Side-chain replacements in a nanobody against a PadR family regulator

The target was a PadR family transcriptional regulator from Actinomycetes.

Target sequence: MDGIFEKPGRPAEAQLSTARMLLAQFITQIDEFEDMNRQQRRTPRGRDLASRIYGLREGRAKWQARVVELEAQIEEAS

Starting nanobody, numbered sequentially along the chain: QVQLQESGGGLVQAGGSLRLSCTTSGFISSIWGLSWFRQAPGEEREFVGAIFTEGGVTFYADSVKGRFTISRDNAKNTFYLQMNSLKTEDTAVYYCAAQVKVSTELRTESTYEYWGQGTQVTVSS

The predicted pose of the binder on its target:
Amino acid sequence: MDGIFEKPGRPAEAQLSTARMLLAQFITQIDEFEDMNRQQRRTPRGRDLASRIYGLREGRAKWQARVVELEAQIEEAS
Amino acid sequence: QVQLQESGGGLVQAGGSLRLSCTTSGFISSIWGLSWFRQAPGEEREFVGAIFTEGGVTFYADSVKGRFTISRDNAKNTFYLQMNSLKTEDTAVYYCAAQVKVSTELRTESTYEYWGQGTQVTVSS
Repeated sequence: MDGIFEKPGRPAEAQLSTARMLLAQFITQIDEFEDMNRQQRRTPRGRDLASRIYGLREGRAKWQARVVELEAQIEEAS
Repeated sequence: QVQLQESGGGLVQAGGSLRLSCTTSGFISSIWGLSWFRQAPGEEREFVGAIFTEGGVTFYADSVKGRFTISRDNAKNTFYLQMNSLKTEDTAVYYCAAQVKVSTELRTESTYEYWGQGTQVTVSS
């Protein structure tokens, strides 16, 4: 039985791998933006990241929390 | 193919509450993200909130934070938008949408491949 919100057969280690990948993507985009100087921020890419930066930071915080949760679950099962 | 169907729209007075439902069917195991968007007359469609299906991580537009909550009922393959403290500016057609590619971009409608037909929410003063 497959529910949309609890994918069957996904062990905690696989969920952790996905969460780490998403976290890394958030971190990479935030770092890209924060490393830009004023001229780079005026480019199309810079403006795109600027428009998304608050959502990116929220995503980093939330996915970091999920990673911590999954790491704890895996440690308790071992 | 994923199919989405919204329900629960209607007329409600300002300050009231309403719960929208989005039932998913078809190849639902492919869904990574689900969202609500809304479109008021003469406006562009705007992001309301989203949930990643794995882990239940949620995001909300600033205009609805604290008033709207996304929840899920896995047994029914349905997710909900609970709307509290409704304002006249919340009047819109509400759409649910599904994303089948894992992405950090949740607020942009072009990242959602599947859409419902919409349900009207009207908030009167």

All structures and binding effects described here were computed, and none was checked by experiment.

1. Carrying F52W and G55Q in CDR2, the binder was predicted to bind worse than the parent sequence, meaning the best design so far, which here was the starting nanobody. Both replacements added bulk, and the second also removed a flexible glycine. Neither version could be placed reliably on the target, so no contact explained the loss. The pair was dropped.

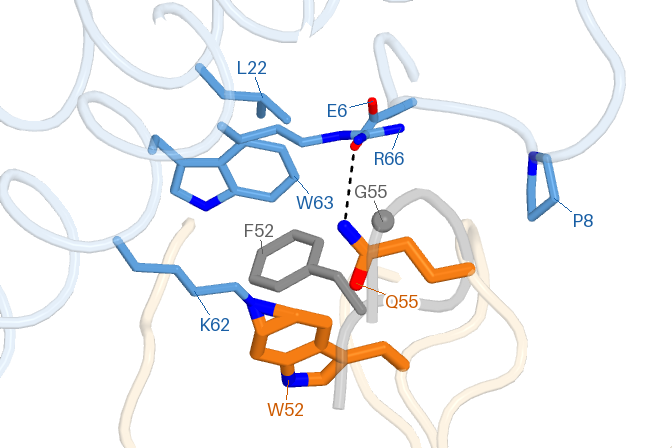
F52W and G55Q near target L22, K62, W63 and R66, with old side chains in gray, new ones in orange and target residues in blue. Each close-up shows one of several predicted models, with close polar atoms joined by dashes; the text follows the consensus of the predictions, so the two can differ.

2. The computed binding call for E105Q in CDR3 was a loss. Glutamine kept roughly the shape of glutamate without its negative charge, so the charge may have been useful, although neither model was certain enough to identify a partner for it. The binder kept E105.

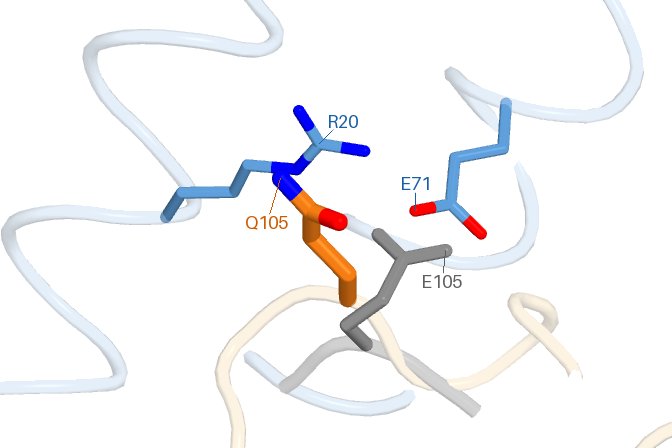
E105Q with target R20 and E71, the old binder superimposed on the new pose.

3. Taken as a whole, the design with E54L in CDR2 and E105K in CDR3 was expected to bind less tightly than the parent sequence. One acidic side chain became hydrophobic and the other positive. With no dependable binding geometry before or after, the cost could not be assigned to either, and both glutamates stayed.

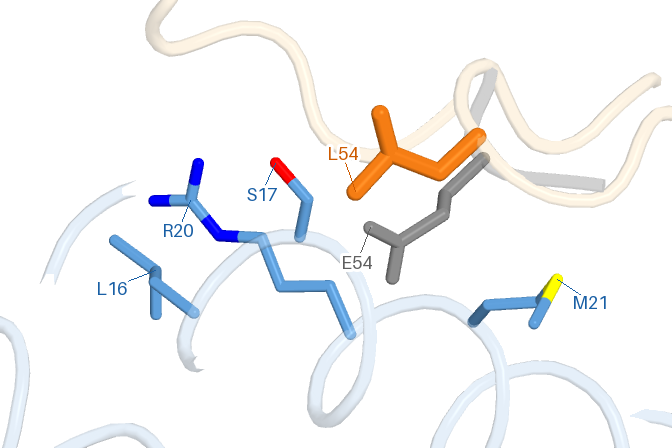
E54L with target L16, S17, R20 and M21, the old binder overlaid on the new pose.

4. Incorporating T53G in CDR2 left predicted affinity about the same. It removed a small, branched side chain and allowed the backbone more freedom, but the binder's position on the target remained unresolved. The parent sequence was kept.

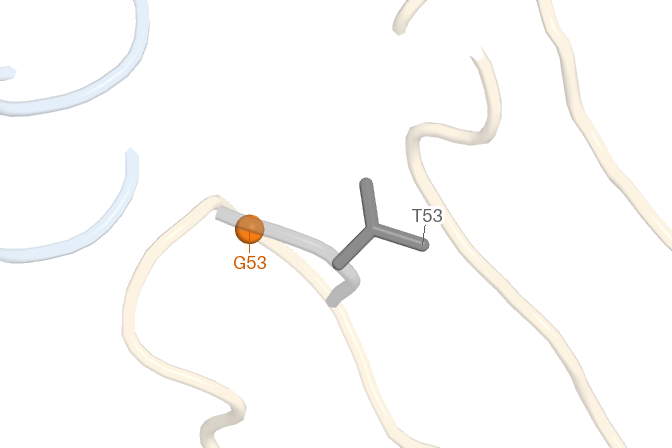
T53G, with the old binder laid onto the new pose and no target residue near enough to draw.

5. Here's what V57G in CDR2 and V102W in CDR3 did to this binder: they lowered its modelled affinity. One valine lost its side chain, while the other gave way to a large aromatic group. Lost packing and crowding were both possible, but the complexes were too uncertain to show either. Neither replacement was retained.

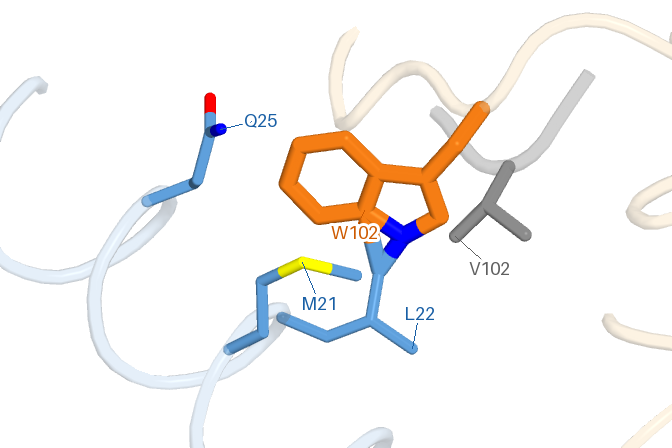
V102W beside target M21, L22 and Q25.

6. In terms of predicted binding, T53S in CDR2 with E113D in CDR3 was a step backward from the parent sequence. Both replacements were conservative, each removing one carbon while keeping the functional group. There was again no trustworthy interface to explain the result, and the starting sequence remained the parent.

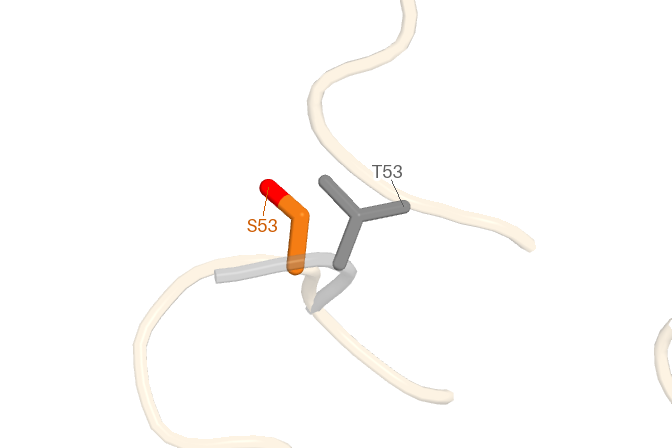
T53S, with the old binder superimposed on the new pose and no target residue within drawing range.

7. Carrying F59D in CDR2, the binder was expected to bind much like the parent sequence. Exchanging an aromatic ring for a short acid was a substantial chemical change, but neither version had a well-defined binding mode, so the tie said little about what this position would need in a formed interface. The binder kept F59.

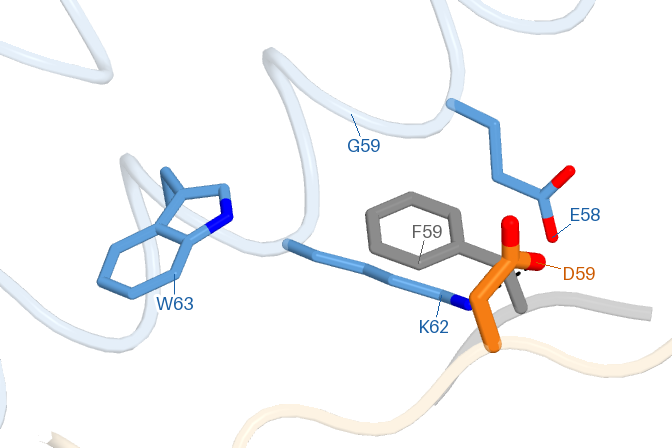
F59D beside target E58, G59, K62 and W63.

8. The computed binding call for E113D alone, in CDR3, was a gain. The binder could now be placed on the target, yet its D113 made no persistent contact there. The shorter acid may have acted indirectly, perhaps through the shape of the loop. Since design 6 had differed from this one only by T53S, serine at binder position 53 appeared unfavorable in this background. E113D became part of the parent sequence.

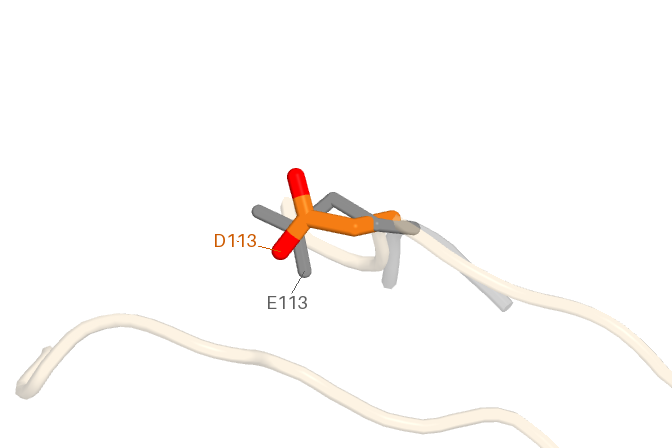
E113D, with no target residue close enough to be shown.

9. Taken as a pair, I31L in CDR1 and F59Y in CDR2 were predicted to make the binder hold the target less tightly. In the parent sequence, I31 had hydrogen-bonded through its backbone to target K7, and F59 had rested against target E58, G59 and K62. The new design could no longer be positioned with confidence. A helical glycine leaves a shallow surface that a phenyl ring can cover, and an added hydroxyl may have fitted poorly there, though the altered branching at binder position 31 could also have mattered. Both replacements were discarded.

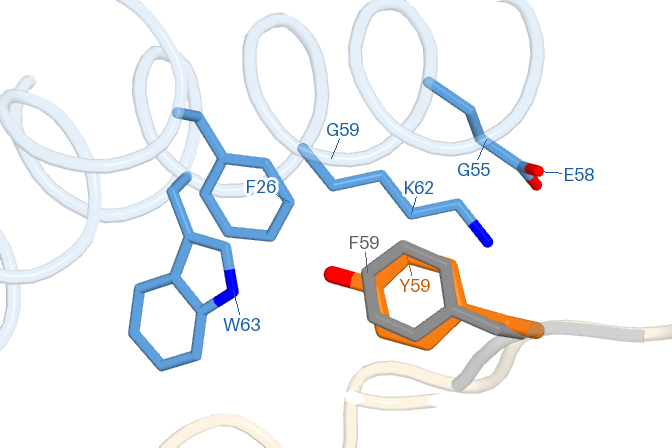
F59Y laid onto the earlier design's pose, near target E58, G59, K62 and W63.

10. Incorporating T53Y and E54Q in CDR2 sharply reduced predicted affinity. Binder T53 had packed against target I4, while binder E54 had formed a salt bridge with target R10 and touched target Q15. Afterward there was no reliable pose. Glutamine could not preserve the charge pairing, and tyrosine may have been too large to sit beside the target's N-terminal loop, but their separate costs were unknown. The parent sequence stood.

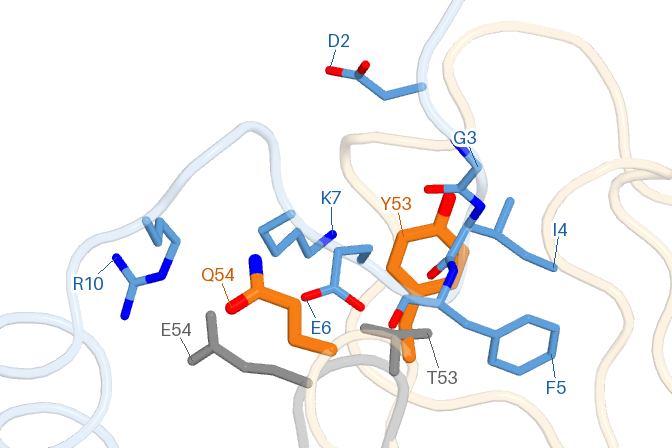
T53Y and E54Q overlaid on the earlier design's pose, with target D2 through K7 and R10.

11. Here's what G33V in CDR1 and V57I in CDR2 did in the model: they raised affinity. Binder V57 had contacted target K62 and W63, and the longer isoleucine kept both while also reaching target R66. An extra methyl group plausibly suited this patch, where an indole ring lay among the hydrocarbon stems of two basic residues. Binder position 33 had no lasting target contact before or after, though nearby I31 gained packing against target I4, so valine may have helped shape CDR1. The credit could not be divided, and both replacements entered the parent sequence.

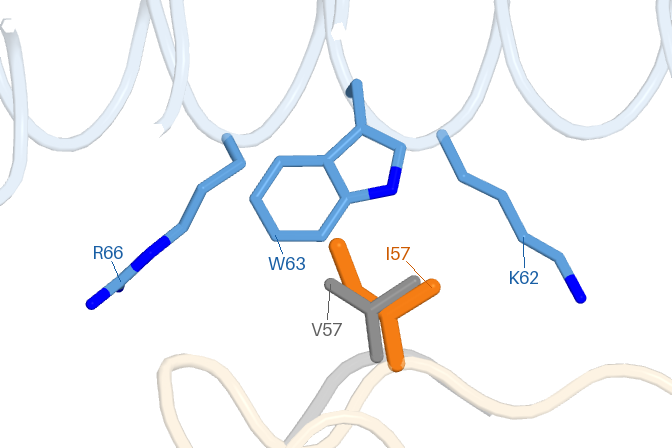
V57I beside target K62, W63 and R66.

12. In terms of modelled binding, T53Q in CDR2 was a setback. Threonine had sat against target I4 and F5, whereas glutamine lay against target K7 instead. Binder T24, I31 and L34 also lost their packing with target I4. This suggested that the longer polar side chain disturbed the seating of the target's hydrophobic I4 and F5, with effects well beyond its own contacts. The binder kept T53.

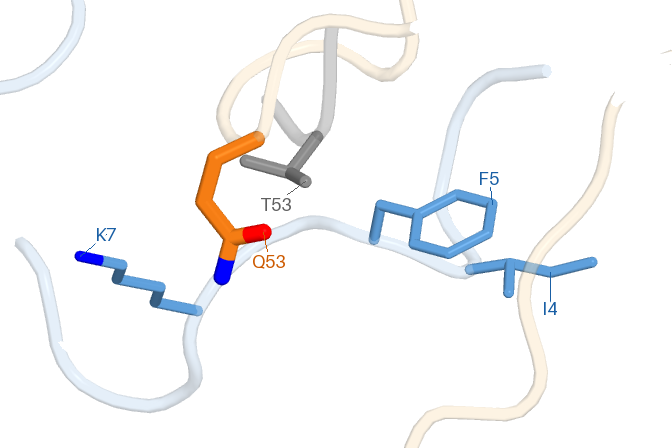
T53Q with target I4, F5 and K7.

13. Carrying G55V in CDR2, the binder was predicted to bind more weakly than the parent sequence. Its glycine had only grazed target R66. Valine packed against target M21, but with the binder in a different pose, so this was not simply a contact added to the existing interface. The loop may have needed glycine's small size or backbone freedom, a reading also compatible with design 1, which included G55Q. Glycine stayed.

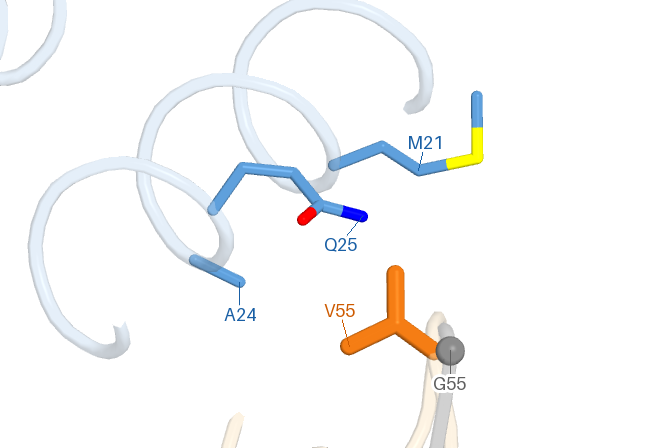
G55V with target M21, A24 and Q25, the old binder superimposed on the new pose.

14. The computed binding call for I57D in CDR2 with V102W in CDR3 was a large loss. Binder I57 had covered target K62, W63 and R66, and binder V102 had touched target L22; the new design had no convincing placement. Aspartate might look attractive near two basic residues, but it offered little nonpolar surface for the tryptophan between them. The bulky W102 may also have crowded the helix bearing target L22. As in design 5, the two positions changed together, so neither could be blamed alone. Both replacements were rejected.

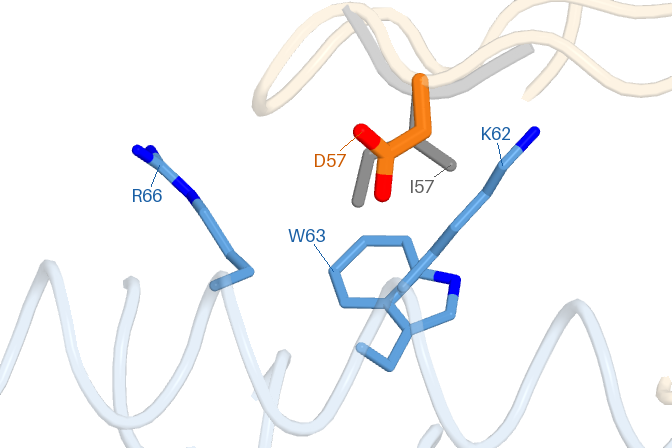
I57D laid onto the earlier design's pose, beside target K62, W63 and R66.

15. Taken together, F52M and F59Y in CDR2 were expected to give far weaker binding than the parent sequence. Binder F52 had spanned target L22 and W63, while methionine retained only W63. Binder Y59 kept the packing against target G59 and K62 and added a hydrogen bond to target W63, but lost the contact with target E58. The new bond apparently did not make up for what the pair gave away. F59Y had now appeared in two poorer designs, though never alone, and the parent sequence was unchanged.

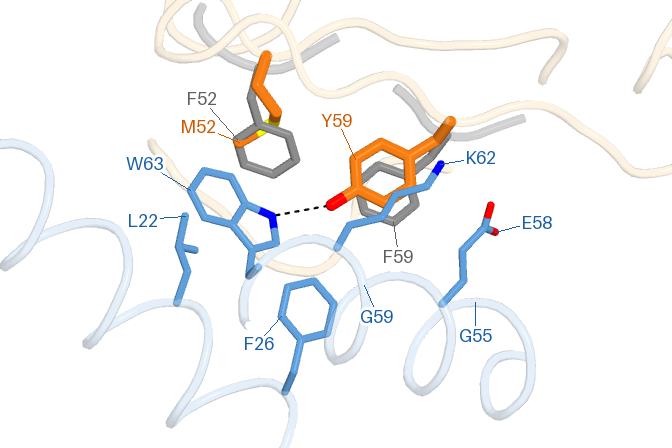
F52M and F59Y among target residues including L22, E58, G59, K62 and W63.

16. Incorporating I28V in CDR1 and F52Y in CDR2 boosted predicted affinity. Binder I28 had contacted target I4, and the smaller valine lay against both G3 and I4 of the target, perhaps letting that loop settle closer. Tyrosine at binder position 52 preserved the aromatic contact with both target L22 and W63. Elsewhere, binder T53 gained a hydrogen bond to target K7, while binder I31 lost its packing against target I4. Neither replacement was tested alone, and both were carried into the parent sequence.

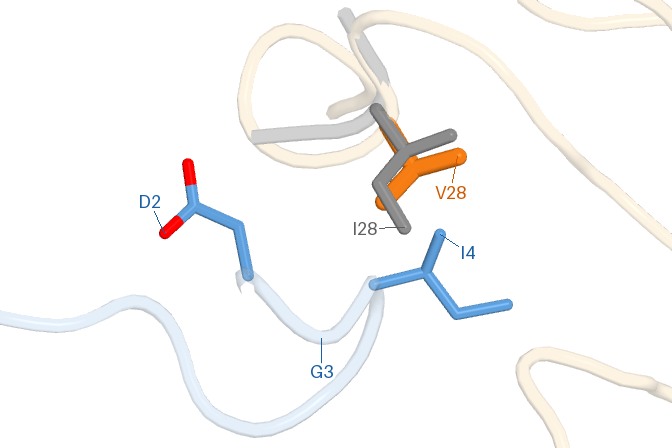
I28V beside target D2, G3 and I4.

17. Here's what T58D in CDR2 and V102R in CDR3 did to the computed affinity: they lowered it greatly. Binder D58 kept the backbone hydrogen bond to target K62 and added a salt bridge to it. Binder V102, however, had nestled against target T18, M21 and L22, and arginine merely brushed T18. Binder W32 also shifted from target K7 to L22, and binder I57 lost target R66. A likely reading was that a long, charged side chain suited this mostly nonpolar helix face poorly, outweighing the new ion pair, although D58 could have contributed to the loss. Neither was kept.

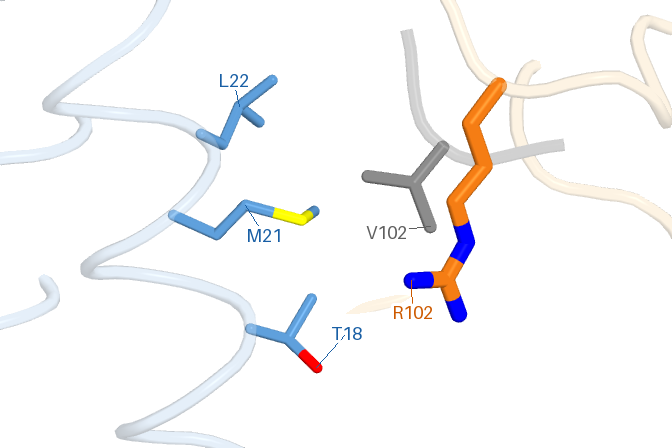
V102R with target T18, M21 and L22.

18. In terms of predicted binding, I31M in CDR1 with Y52H in CDR2 was a step down from the parent sequence. Binder M31 lost the backbone hydrogen bond to target K7 and made no consistent target contact. Binder H52 touched target W63 but no longer L22, as with methionine in design 15. Binder T24, W32 and I51 also lost packing against target I4, K7 and F5, respectively. A new salt bridge from binder R107 to target E58 apparently failed to offset the looser hold on the N-terminal loop and the lost L22 contact. The pair was dropped.

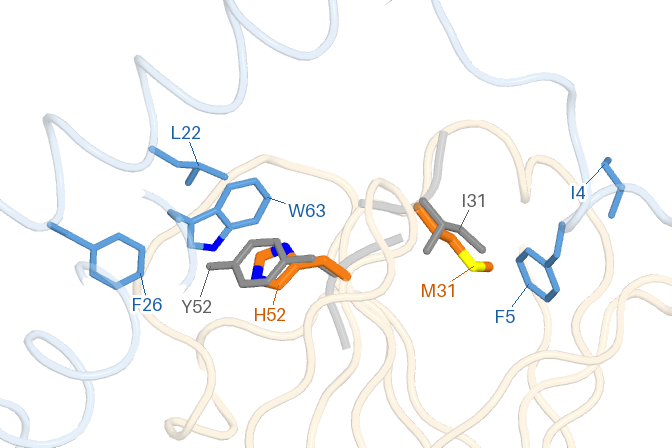
I31M and Y52H with target I4, F5, L22, F26 and W63.

The best design overall was design 16, which carried I28V, G33V, F52Y, V57I and E113D. It was predicted to bind far better than the starting nanobody, with moderate confidence in its modelled interface.

Final sequence: QVQLQESGGGLVQAGGSLRLSCTTSGFVSSIWVLSWFRQAPGEEREFVGAIYTEGGITFYADSVKGRFTISRDNAKNTFYLQMNSLKTEDTAVYYCAAQVKVSTELRTESTYDYWGQGTQVTVSS

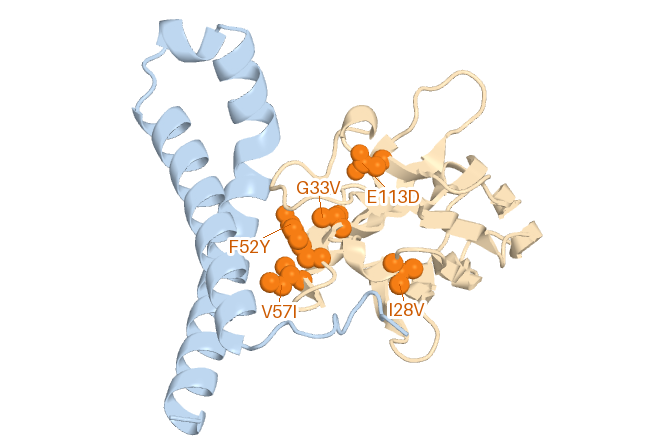
The whole final complex, with the target in pale blue, the binder in pale orange and side chains that differ from the start as orange spheres.

Against this target, the predictions favored a binder that held the N-terminal loop while covering the helical surface. Target I4 lay against binder T24, V28, T53 and N77, and target F5 against binder L34, I51, T53, R72, N74 and F79, so framework residues carried much of this site. Target K7 formed hydrogen bonds with binder T53 and the backbone at S29 and I31. Compact threonine was the preferred residue at binder position 53: glutamine and serine fared worse, as did a pair containing tyrosine, while glycine only tied before any pose was established.

On the helices, the models favored phenylalanine or tyrosine at binder position 52 to span target L22 and W63, isoleucine at 57 against target K62, W63 and R66, phenylalanine at 59 over target G59, and a small hydrophobic valine at 102 against target T18, M21 and L22. Most of these preferences came from paired replacements and were correspondingly tentative. Single replacements supported glycine at binder position 55 and aspartate at 113, the latter without a direct contact to explain it.

The favored design also paired binder E54, E105 and K65 with target R10, R52 and E58, respectively. The predictions argued against removing those two acids, placing charged side chains at binder positions 57 or 102, or adding bulk at 53, 55 or 102. Designs that gained a hydrogen bond or salt bridge while losing the packing of position 52 or 102 against target L22 were consistently predicted to bind worse.